# Changing a nanobody one round at a time against a LysR-type regulator

The target is a LysR family transcriptional regulator from Burkholderiaceae.

Target sequence: MPPIDWSHLRYILAVARGGGYAGAGRRLNVDPTVVRRRIRAIESALCFKLFQRALDGRLHPTKACEEVISRAEIVEAQISCLSATVKGLDAQ

Starting nanobody: EVQLVESGGGLVQTGDSLRLSCAASGSISDAYSMAWFRQAPGKQRELVARVWRYGGTYYADFAKVRFTISRDTAKQTVYLQMSSLRPEDTAVYYCAVFSPSGDYWGQGTQVTVSS

The predicted pose of the binder on its target:
């Protein structure tokens, strides 16, 4: 199983926060079909679903995906911290 | 543009309860999720709790028993009820709203729990 990287987590977060592939596409500035293909590839590699249809027709994270999202948000915070640190080093 | 303002923080003692409020300047009825995060000194920001548009909730392990998130869309407000507070809960607590129009974050409210 290939290792999950930050690129994968970015897509997962975008879908969760955008309520579907179209919303994620706007957030990431990519075509919704690219988003869907990337999510489907991640689900295949993980052997479980990340998203399911809610009653309002929008995509909703599965219980397993909620754990992934929680961890992904920690990674996101670390990436932001690293970017700030790098900018500080360049100014030295 | 939606602005979020947290309130209800303060200095309390171990075992006390606090209720945090997050008031929105605009409608949050179309938000897909709303959440509380916290950041303690020297630590990274971490999720505390989330409520989804359809009503489901998610809690970090440290919050599952002691904290409750809720929303009141008529009042454009998100709440975090905190009970049995511990010194480890000392942090700045941030409200966040994730919606079709964008991500919105509050300025944070300080919670300090003394032993």

Every structure here, and every verdict on binding, is a computed prediction and not a laboratory measurement.

1. What happens if the starting design, our first parent, takes two swaps, Trp52Leu in CDR2 and Asp103Glu in CDR3? Counting straight along the chain, the binder's Trp52 packs against the target's Ala16, Pro61 and Ile69, while Asp103 forms a salt bridge with the target's Arg27. The double swap underperforms the parent in silico by a wide margin, so the parent stays. Neither new side chain gets a reliable modelled position. Leucine is smaller than tryptophan and may cover the greasy patch less well, but the pair can't be separated.

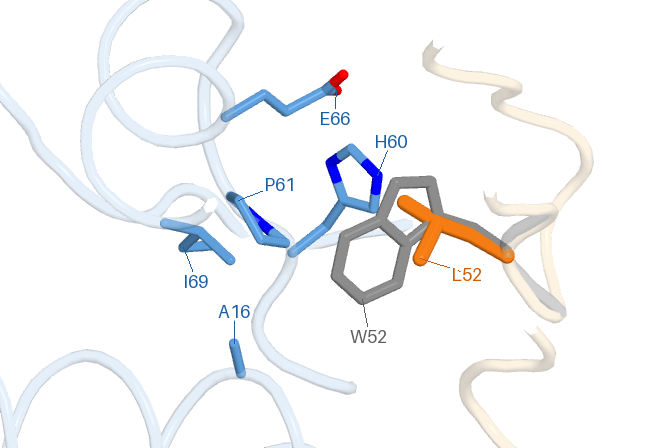
Trp52Leu modelled on the parent's pose, with the old side chain in gray, the new one in orange and the target's Ala16, His60, Pro61, Glu66 and Ile69 in blue. Each close-up shows one of several predicted models, with close polar atoms joined by dashes; the text counts only contacts that most of the models share.

2. Can CDR2 take Tyr54Phe together with Tyr58Asp? In the parent, Tyr54 packs on the target's His60. Tyr58 lies against Glu66, Glu67 and Ser70 and hydrogen-bonds to Glu67. This pair falls far behind the parent in silico and is not kept. The model gives no dependable contacts for either newcomer. A likely problem is charge, since Asp58 would put a negative group beside two target glutamates, though Tyr54Phe came along too.

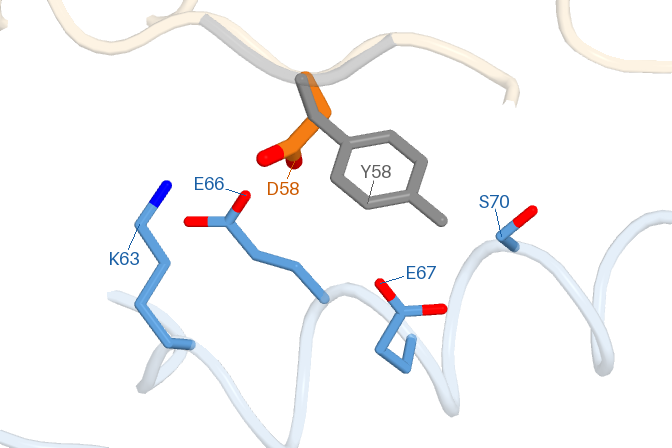
Tyr58Asp modelled on the parent's pose, near the target's Lys63, Glu66, Glu67 and Ser70.

3. What does a small side chain do at position 56 of CDR2, through the swap Gly56Ser? The parent's Gly56 has no steady contact with the target. Even so, the serine version underperforms the parent in silico, and glycine is retained. The position of Ser56 is uncertain in the model, so the contacts don't explain the result. One possibility is that the loop benefits from glycine's flexibility.

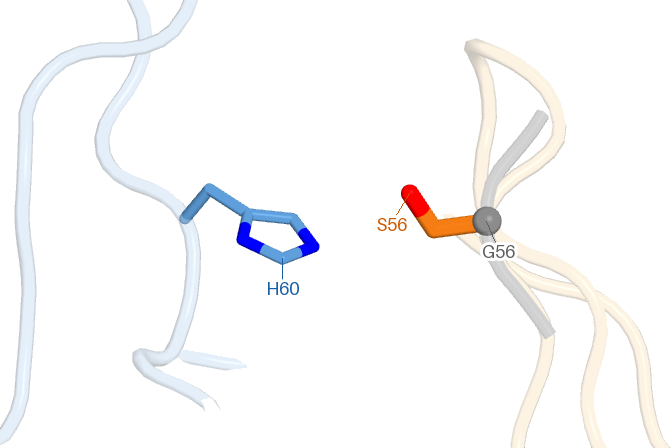
Gly56Ser modelled on the parent's pose, with the target's His60.

4. Could an aromatic ring stand in for a charge at position 50, as in Arg50Tyr? The parent's Arg50, in CDR2, makes a salt bridge with the target's Glu73. The predicted binding is worse than the parent's, and the arginine stays. No trustworthy placement emerges for Tyr50. The plain inference is that tyrosine, being uncharged, cannot replace the salt bridge to Glu73.

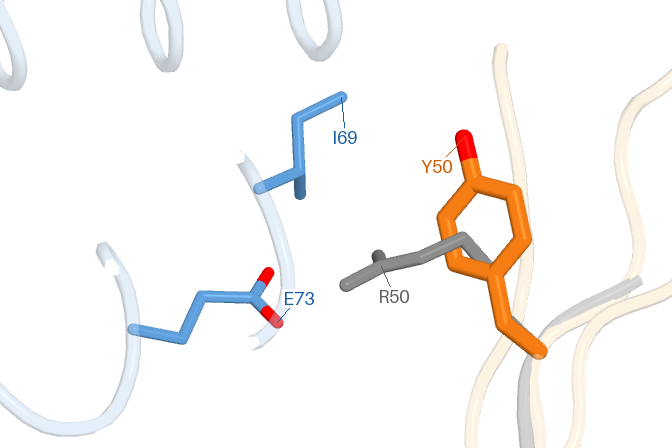
Arg50Tyr modelled on the parent's pose, with the target's Ile69 and Glu73.

5. How does CDR2 fare with two gentler aromatic swaps, Trp52Tyr and Tyr54Phe? Trp52 covers the target's Ala16, Pro61 and Ile69, and Tyr54 rests on His60. In silico, this combination underperforms the parent, which carries on unchanged. The new contacts can't be read with confidence. Tyrosine's smaller ring may fill less of the space Trp52 occupies, but the two swaps are tested only as a pair here.

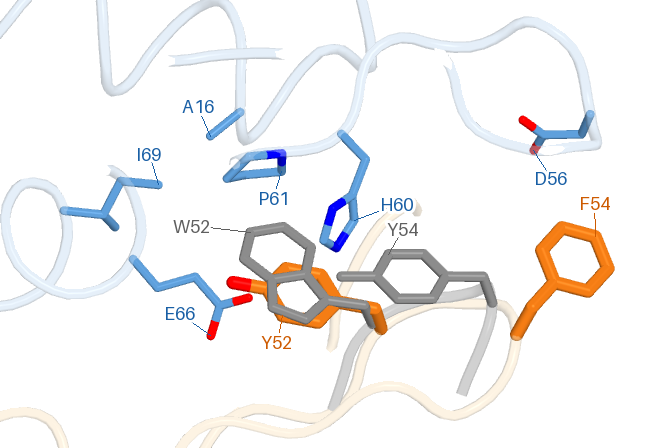
Trp52Tyr and Tyr54Phe modelled on the parent's pose, around the target's Ala16, Asp56, His60, Pro61, Glu66 and Ile69.

6. What if Arg53Thr removes a charge while Tyr58Trp enlarges a ring? The parent's Arg53 sits close to the target's Arg58, a pairing of like charges. Tyr58 packs on the target's Glu66, Glu67 and Ser70, with a hydrogen bond to Glu67. The double swap is predicted to bind far worse than the parent and is dropped. Neither replacement settles into a reliable pose. Tryptophan lacks tyrosine's hydroxyl and is bulkier, which may cost the contact with Glu67, but Arg53Thr could also contribute.

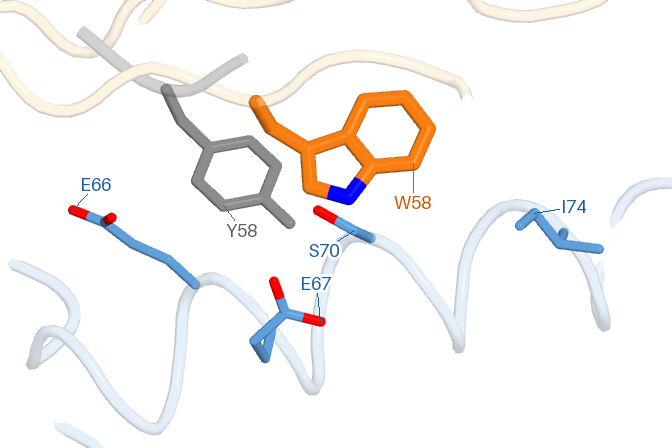
Tyr58Trp beside the target's Glu66, Glu67, Ser70 and Ile74.

7. Is histidine an adequate substitute at position 50, in the swap Arg50His? The residue being replaced is the one that forms a salt bridge with the target's Glu73. Arg50His underperforms the parent in silico, and heavily, so Arg50 remains. Where His50 would sit is unclear. Histidine is mostly uncharged at neutral pH, so a weakened attraction to Glu73 is a reasonable guess.

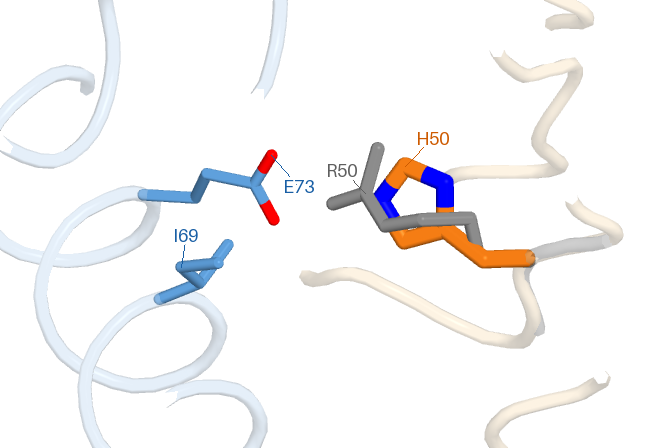
Arg50His modelled on the parent's pose, with the target's Ile69 and Glu73.

8. Can a flexible, charged side chain do the work of a ring at position 54, through Tyr54Lys? The parent's Tyr54 packs on the target's His60. The lysine version trails the parent by a large predicted margin and goes no further. Its contacts are not resolved with confidence. Lysine has no aromatic ring to lay against His60, and that loss probably matters.

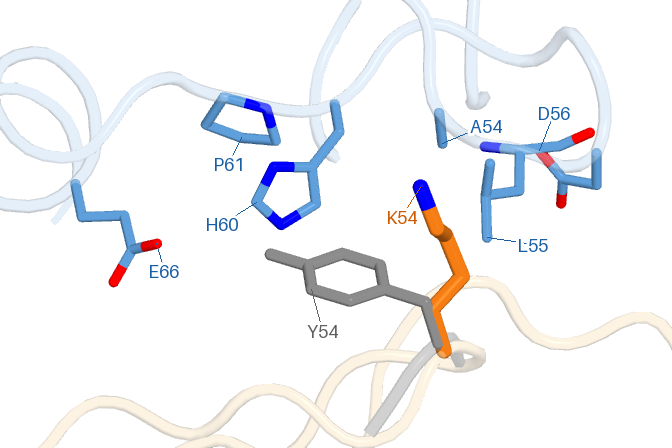
Tyr54Lys modelled on the parent's pose, near the target's Ala54, Leu55, Asp56, His60, Pro61 and Glu66.

9. What do two aromatic-for-aromatic swaps do together, Tyr32Trp in CDR1 and Tyr54Phe in CDR2? Tyr32 packs on the target's Gly18, Gly19 and Arg58 and hydrogen-bonds to Arg58, while Tyr54 touches His60. The pair outperforms the parent in silico by a wide margin, so both swaps are carried forward in a new parent. Trp32 packs on Gly19 and Arg58, and Phe54 reaches Pro61 as well as His60. Elsewhere, the binder's Trp52 gains a hydrogen bond to Glu66, Pro100 packs on Gly18, Asp103 adds a salt bridge with Arg17, and Arg53 is no longer crowded against Arg58. Tryptophan's larger ring may suit the arginine surface, but this round alone can't divide the credit.

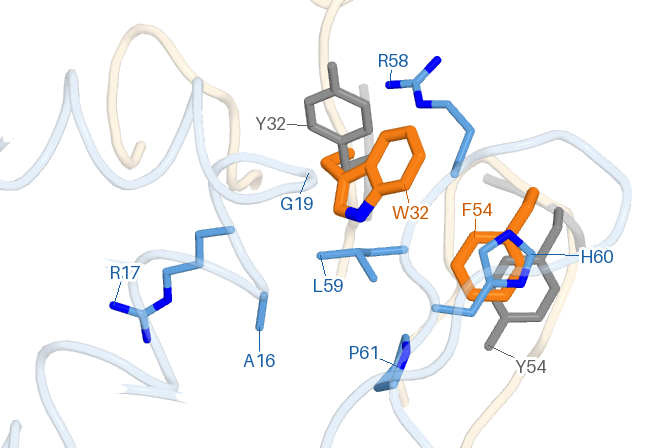
Tyr32Trp and Tyr54Phe, with the target's Ala16, Arg17, Gly19, Arg58, Leu59, His60 and Pro61.

10. How does the new parent respond to Trp52His and Pro100Asp? Its Trp52 packs on the target's Ala16, Pro61 and Ile69 and hydrogen-bonds to Glu66. Pro100, in CDR3, packs on Gly18. With both swaps, the design falls well short of the parent in silico, and neither is adopted. The model is unsure of both new side chains. Histidine is smaller and more polar than tryptophan, a poorer match for Pro61 and Ile69, though Pro100Asp may share the blame.

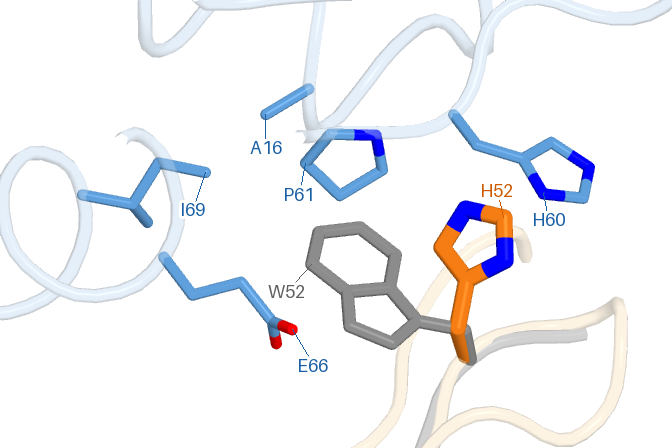
Trp52His modelled on the parent's pose, with the target's Ala16, His60, Pro61, Glu66 and Ile69.

11. What does one added hydroxyl do in CDR3, through Phe98Tyr? The parent's Phe98 packs on the target's Arg17. The swap underperforms the parent in silico by a large margin and is left out. Tyr98 still packs on Arg17, but its surroundings shift: Asp103 loses its salt bridge with Arg17, Pro100 leaves Gly18, and Phe54 trades Pro61 for Asp56. Trp52 now packs on Glu66, and the binder's Arg53 is again close to Arg58. The extra polar group may be unwelcome here, with the cost showing up in neighboring contacts.

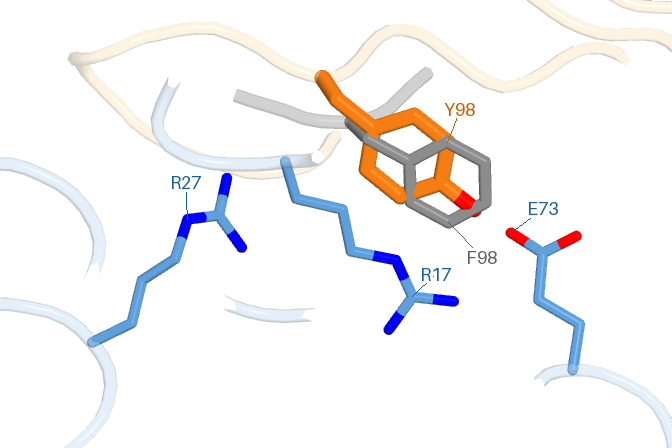
Phe98Tyr with the target's Arg17, Arg27 and Glu73.

12. Does position 54 do better with its hydroxyl back, as in Phe54Tyr? The parent's Phe54 packs on the target's His60 and Pro61. The tyrosine version outperforms the parent in silico and becomes the new parent, which keeps Trp32. Tyr54 packs on the same two residues, so the listed contacts don't account for the gain. A modest benefit from the more polar ring is possible, but nothing in the contacts shows it.

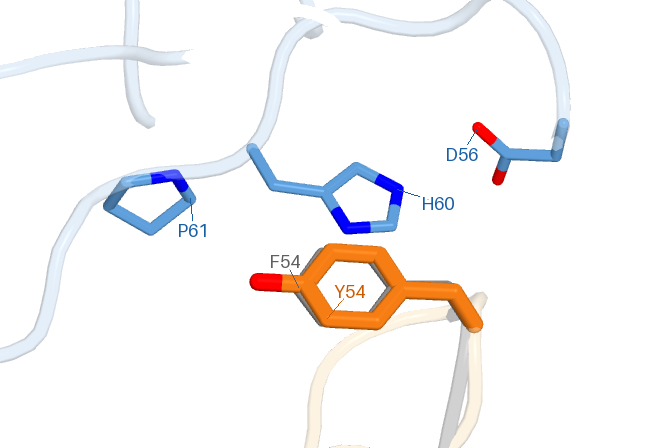
Phe54Tyr with the target's Asp56, His60 and Pro61.

13. What comes of joining Tyr58Asp with Phe98Tyr in this parent? Tyr58 packs on the target's Glu66 and hydrogen-bonds to Glu67, and Phe98 packs on Arg17. The combination is predicted to be much weaker than the parent, which therefore stands. No firm contacts can be assigned to either replacement. Negative charge beside Glu66 and Glu67 is again a plausible burden, but Phe98Tyr also did poorly on its own in the previous parent.

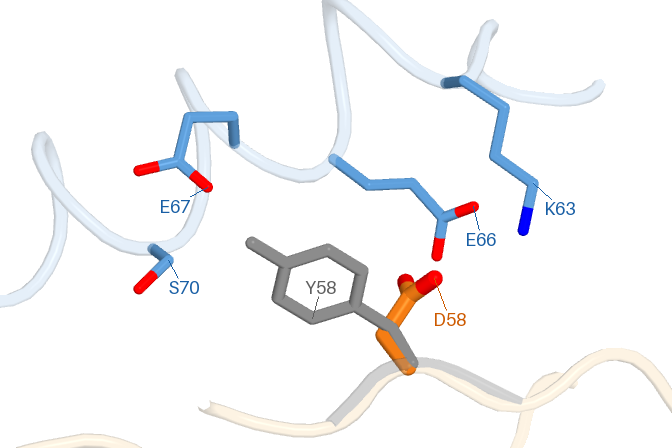
Tyr58Asp modelled on the parent's pose, with the target's Lys63, Glu66, Glu67 and Ser70.

14. Since Phe98 packs on the target's Arg17, could a negative charge serve there instead, through Phe98Glu? On paper, opposite charges should attract. In silico, however, Phe98Glu underperforms the parent by a wide margin, and Phe98 stays. The model finds no dependable position for the glutamate. Any attraction to Arg17 apparently fails to repay the loss of the nonpolar aromatic ring.

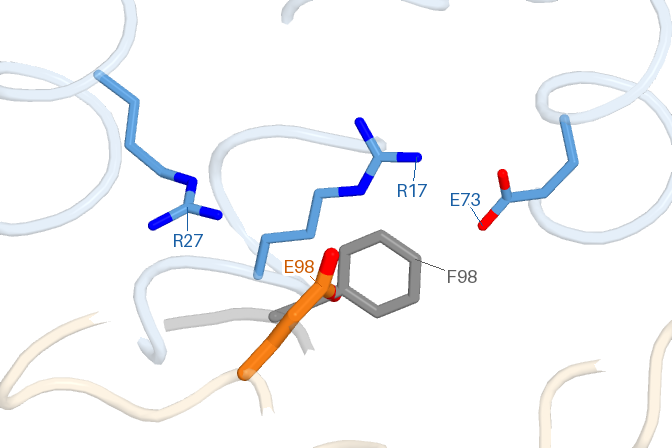
Phe98Glu with the target's Arg17, Arg27 and Glu73.

15. What if position 50 keeps its positive charge and position 98 stays nonpolar, with Arg50Lys and Phe98Met? Arg50 forms the salt bridge with the target's Glu73, and Phe98 packs on Arg17. This pair too lands far below the parent in predicted binding and is set aside. Neither side chain is placed reliably. Methionine has no aromatic ring, which may hurt at position 98, but the lysine's share of the effect is unknown.

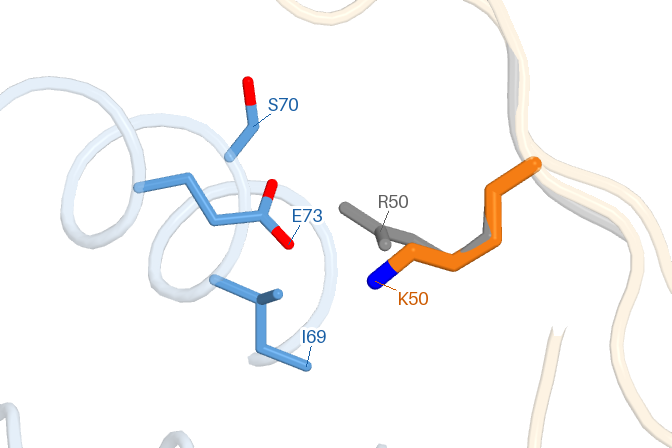
Arg50Lys modelled on the parent's pose, with the target's Ile69, Ser70 and Glu73.

16. How much rests on the large side chain at position 32, tested by Trp32Ala? Trp32 packs on the target's Gly19 and Arg58. Cutting it back leaves a design that underperforms the parent in silico by a wide margin, so tryptophan is kept. Ala32 makes only faint contact with the target's Ala16, Arg17, Gly18, Gly19 and Arg58. Nearby, the binder's Arg53 pairs with Asp56 but also crowds Arg58, Tyr54 loses Pro61, and Asp103 loses Arg17. Alanine is probably just too small to cover this surface.

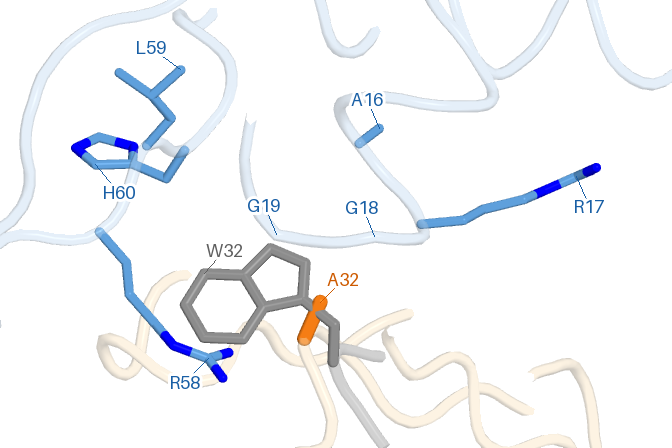
Trp32Ala with the target's Ala16, Arg17, Gly18, Gly19, Arg58, Leu59 and His60.

17. Might a neutral polar side chain work at position 98, as in Phe98Gln? The residue it replaces packs on the target's Arg17. The glutamine version does far worse than the parent in silico and is not taken up. Its contacts remain unresolved. Glutamine offers neither an aromatic ring nor a greasy surface, which is the simplest explanation.

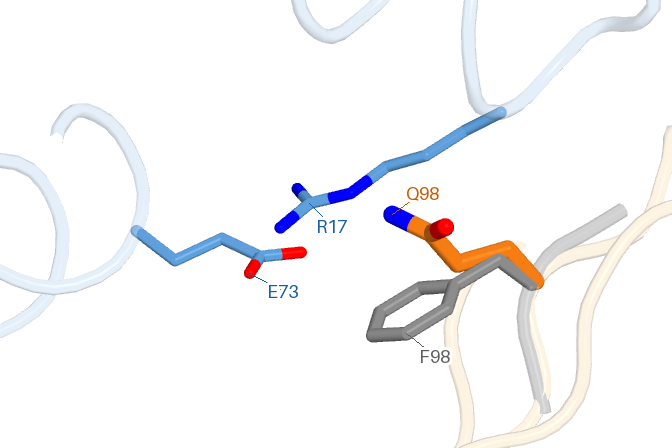
Phe98Gln modelled on the parent's pose, with the target's Arg17 and Glu73.

18. Can a compact greasy residue replace the tyrosine at position 58, through Tyr58Val? Tyr58 packs on the target's Glu66 and hydrogen-bonds to Glu67. Predicted binding drops far below the parent's, and the tyrosine remains. Val58 has no position the model can vouch for. Valine's side chain cannot hydrogen-bond, so the link to Glu67 is likely lost.

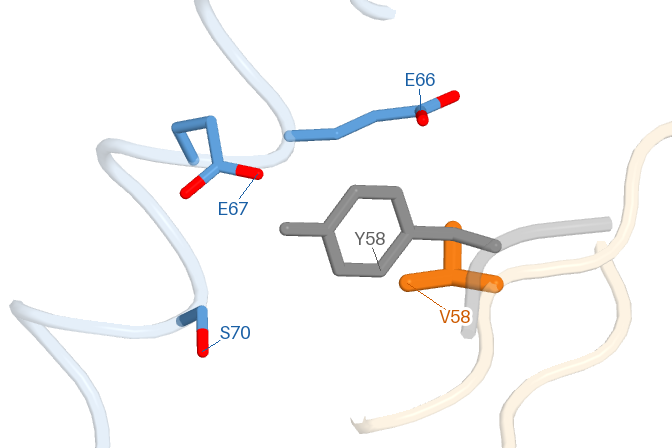
Tyr58Val with the target's Glu66, Glu67 and Ser70.

19. What happens when Trp52Tyr is paired with Ser99Pro? Trp52 packs on the target's Ala16, Pro61 and Ile69 and hydrogen-bonds to Glu66, while Ser99 uses its backbone to hydrogen-bond with Arg27. The double swap underperforms the parent in silico by a large margin, and the parent holds. Pro99 keeps the backbone bond. Tyr52 packs on Pro61 and Glu66 and still hydrogen-bonds to Glu66, but no longer packs on Ala16 or Ile69. Around them, Trp32 gains Gly18 and Arg50 gains a salt bridge with Glu66, while Tyr54 loses Pro61, Pro100 loses Gly18, and Arg53 nears Arg58. Tyrosine's smaller size may explain the lost packing, though Ser99Pro could matter too.

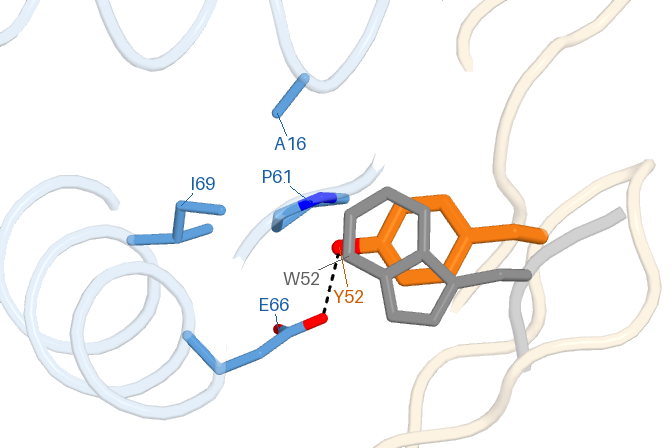
Trp52Tyr with the target's Ala16, Pro61, Glu66 and Ile69.

The best design overall is the parent from round 12. It differs from the starting nanobody by a single swap, Tyr32Trp, and is predicted to outperform it by a wide margin.

Best design: EVQLVESGGGLVQTGDSLRLSCAASGSISDAWSMAWFRQAPGKQRELVARVWRYGGTYYADFAKVRFTISRDTAKQTVYLQMSSLRPEDTAVYYCAVFSPSGDYWGQGTQVTVSS

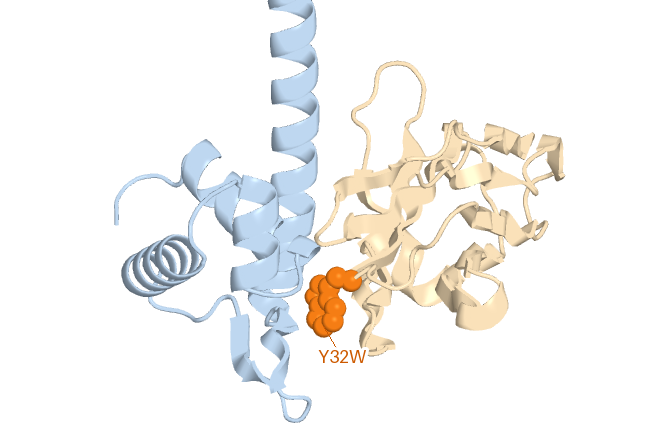
The whole final complex, with the target in pale blue, the binder in pale orange and the side chain that differs from the start as orange spheres.

What does this target want from a binder? The predictions favor a large aromatic at position 32, against the target's Gly19 and Arg58. Tryptophan does best there, and it accounts for the whole gain over the start, while alanine gives up too much. At position 54 they favor an aromatic ring over His60 and Pro61, with tyrosine ahead of phenylalanine and lysine a poor choice. Position 58 favors tyrosine, which can both pack and hydrogen-bond beside Glu66 and Glu67. Valine fails there alone, and aspartate and tryptophan do poorly in combinations.

Position 98 favors phenylalanine on Arg17. Tyrosine, glutamate and glutamine each fall far behind, and methionine does so alongside another swap. Position 50 favors arginine facing Glu73. Tyrosine and histidine are worse, and lysine remains unclear because it was never tried alone. Tryptophan at position 52 looks valuable over Ala16, Pro61 and Ile69, but every replacement came with a second swap, so that lesson is tentative. The same caution covers Asp103, whose negative charge suits Arg17 and Arg27, and Pro100 and Ser99.

The predictions also favor leaving Gly56 alone, even though it has no steady contact. Above all, they advise against trimming the aromatic side chains or adding negative charge near Glu66 and Glu67.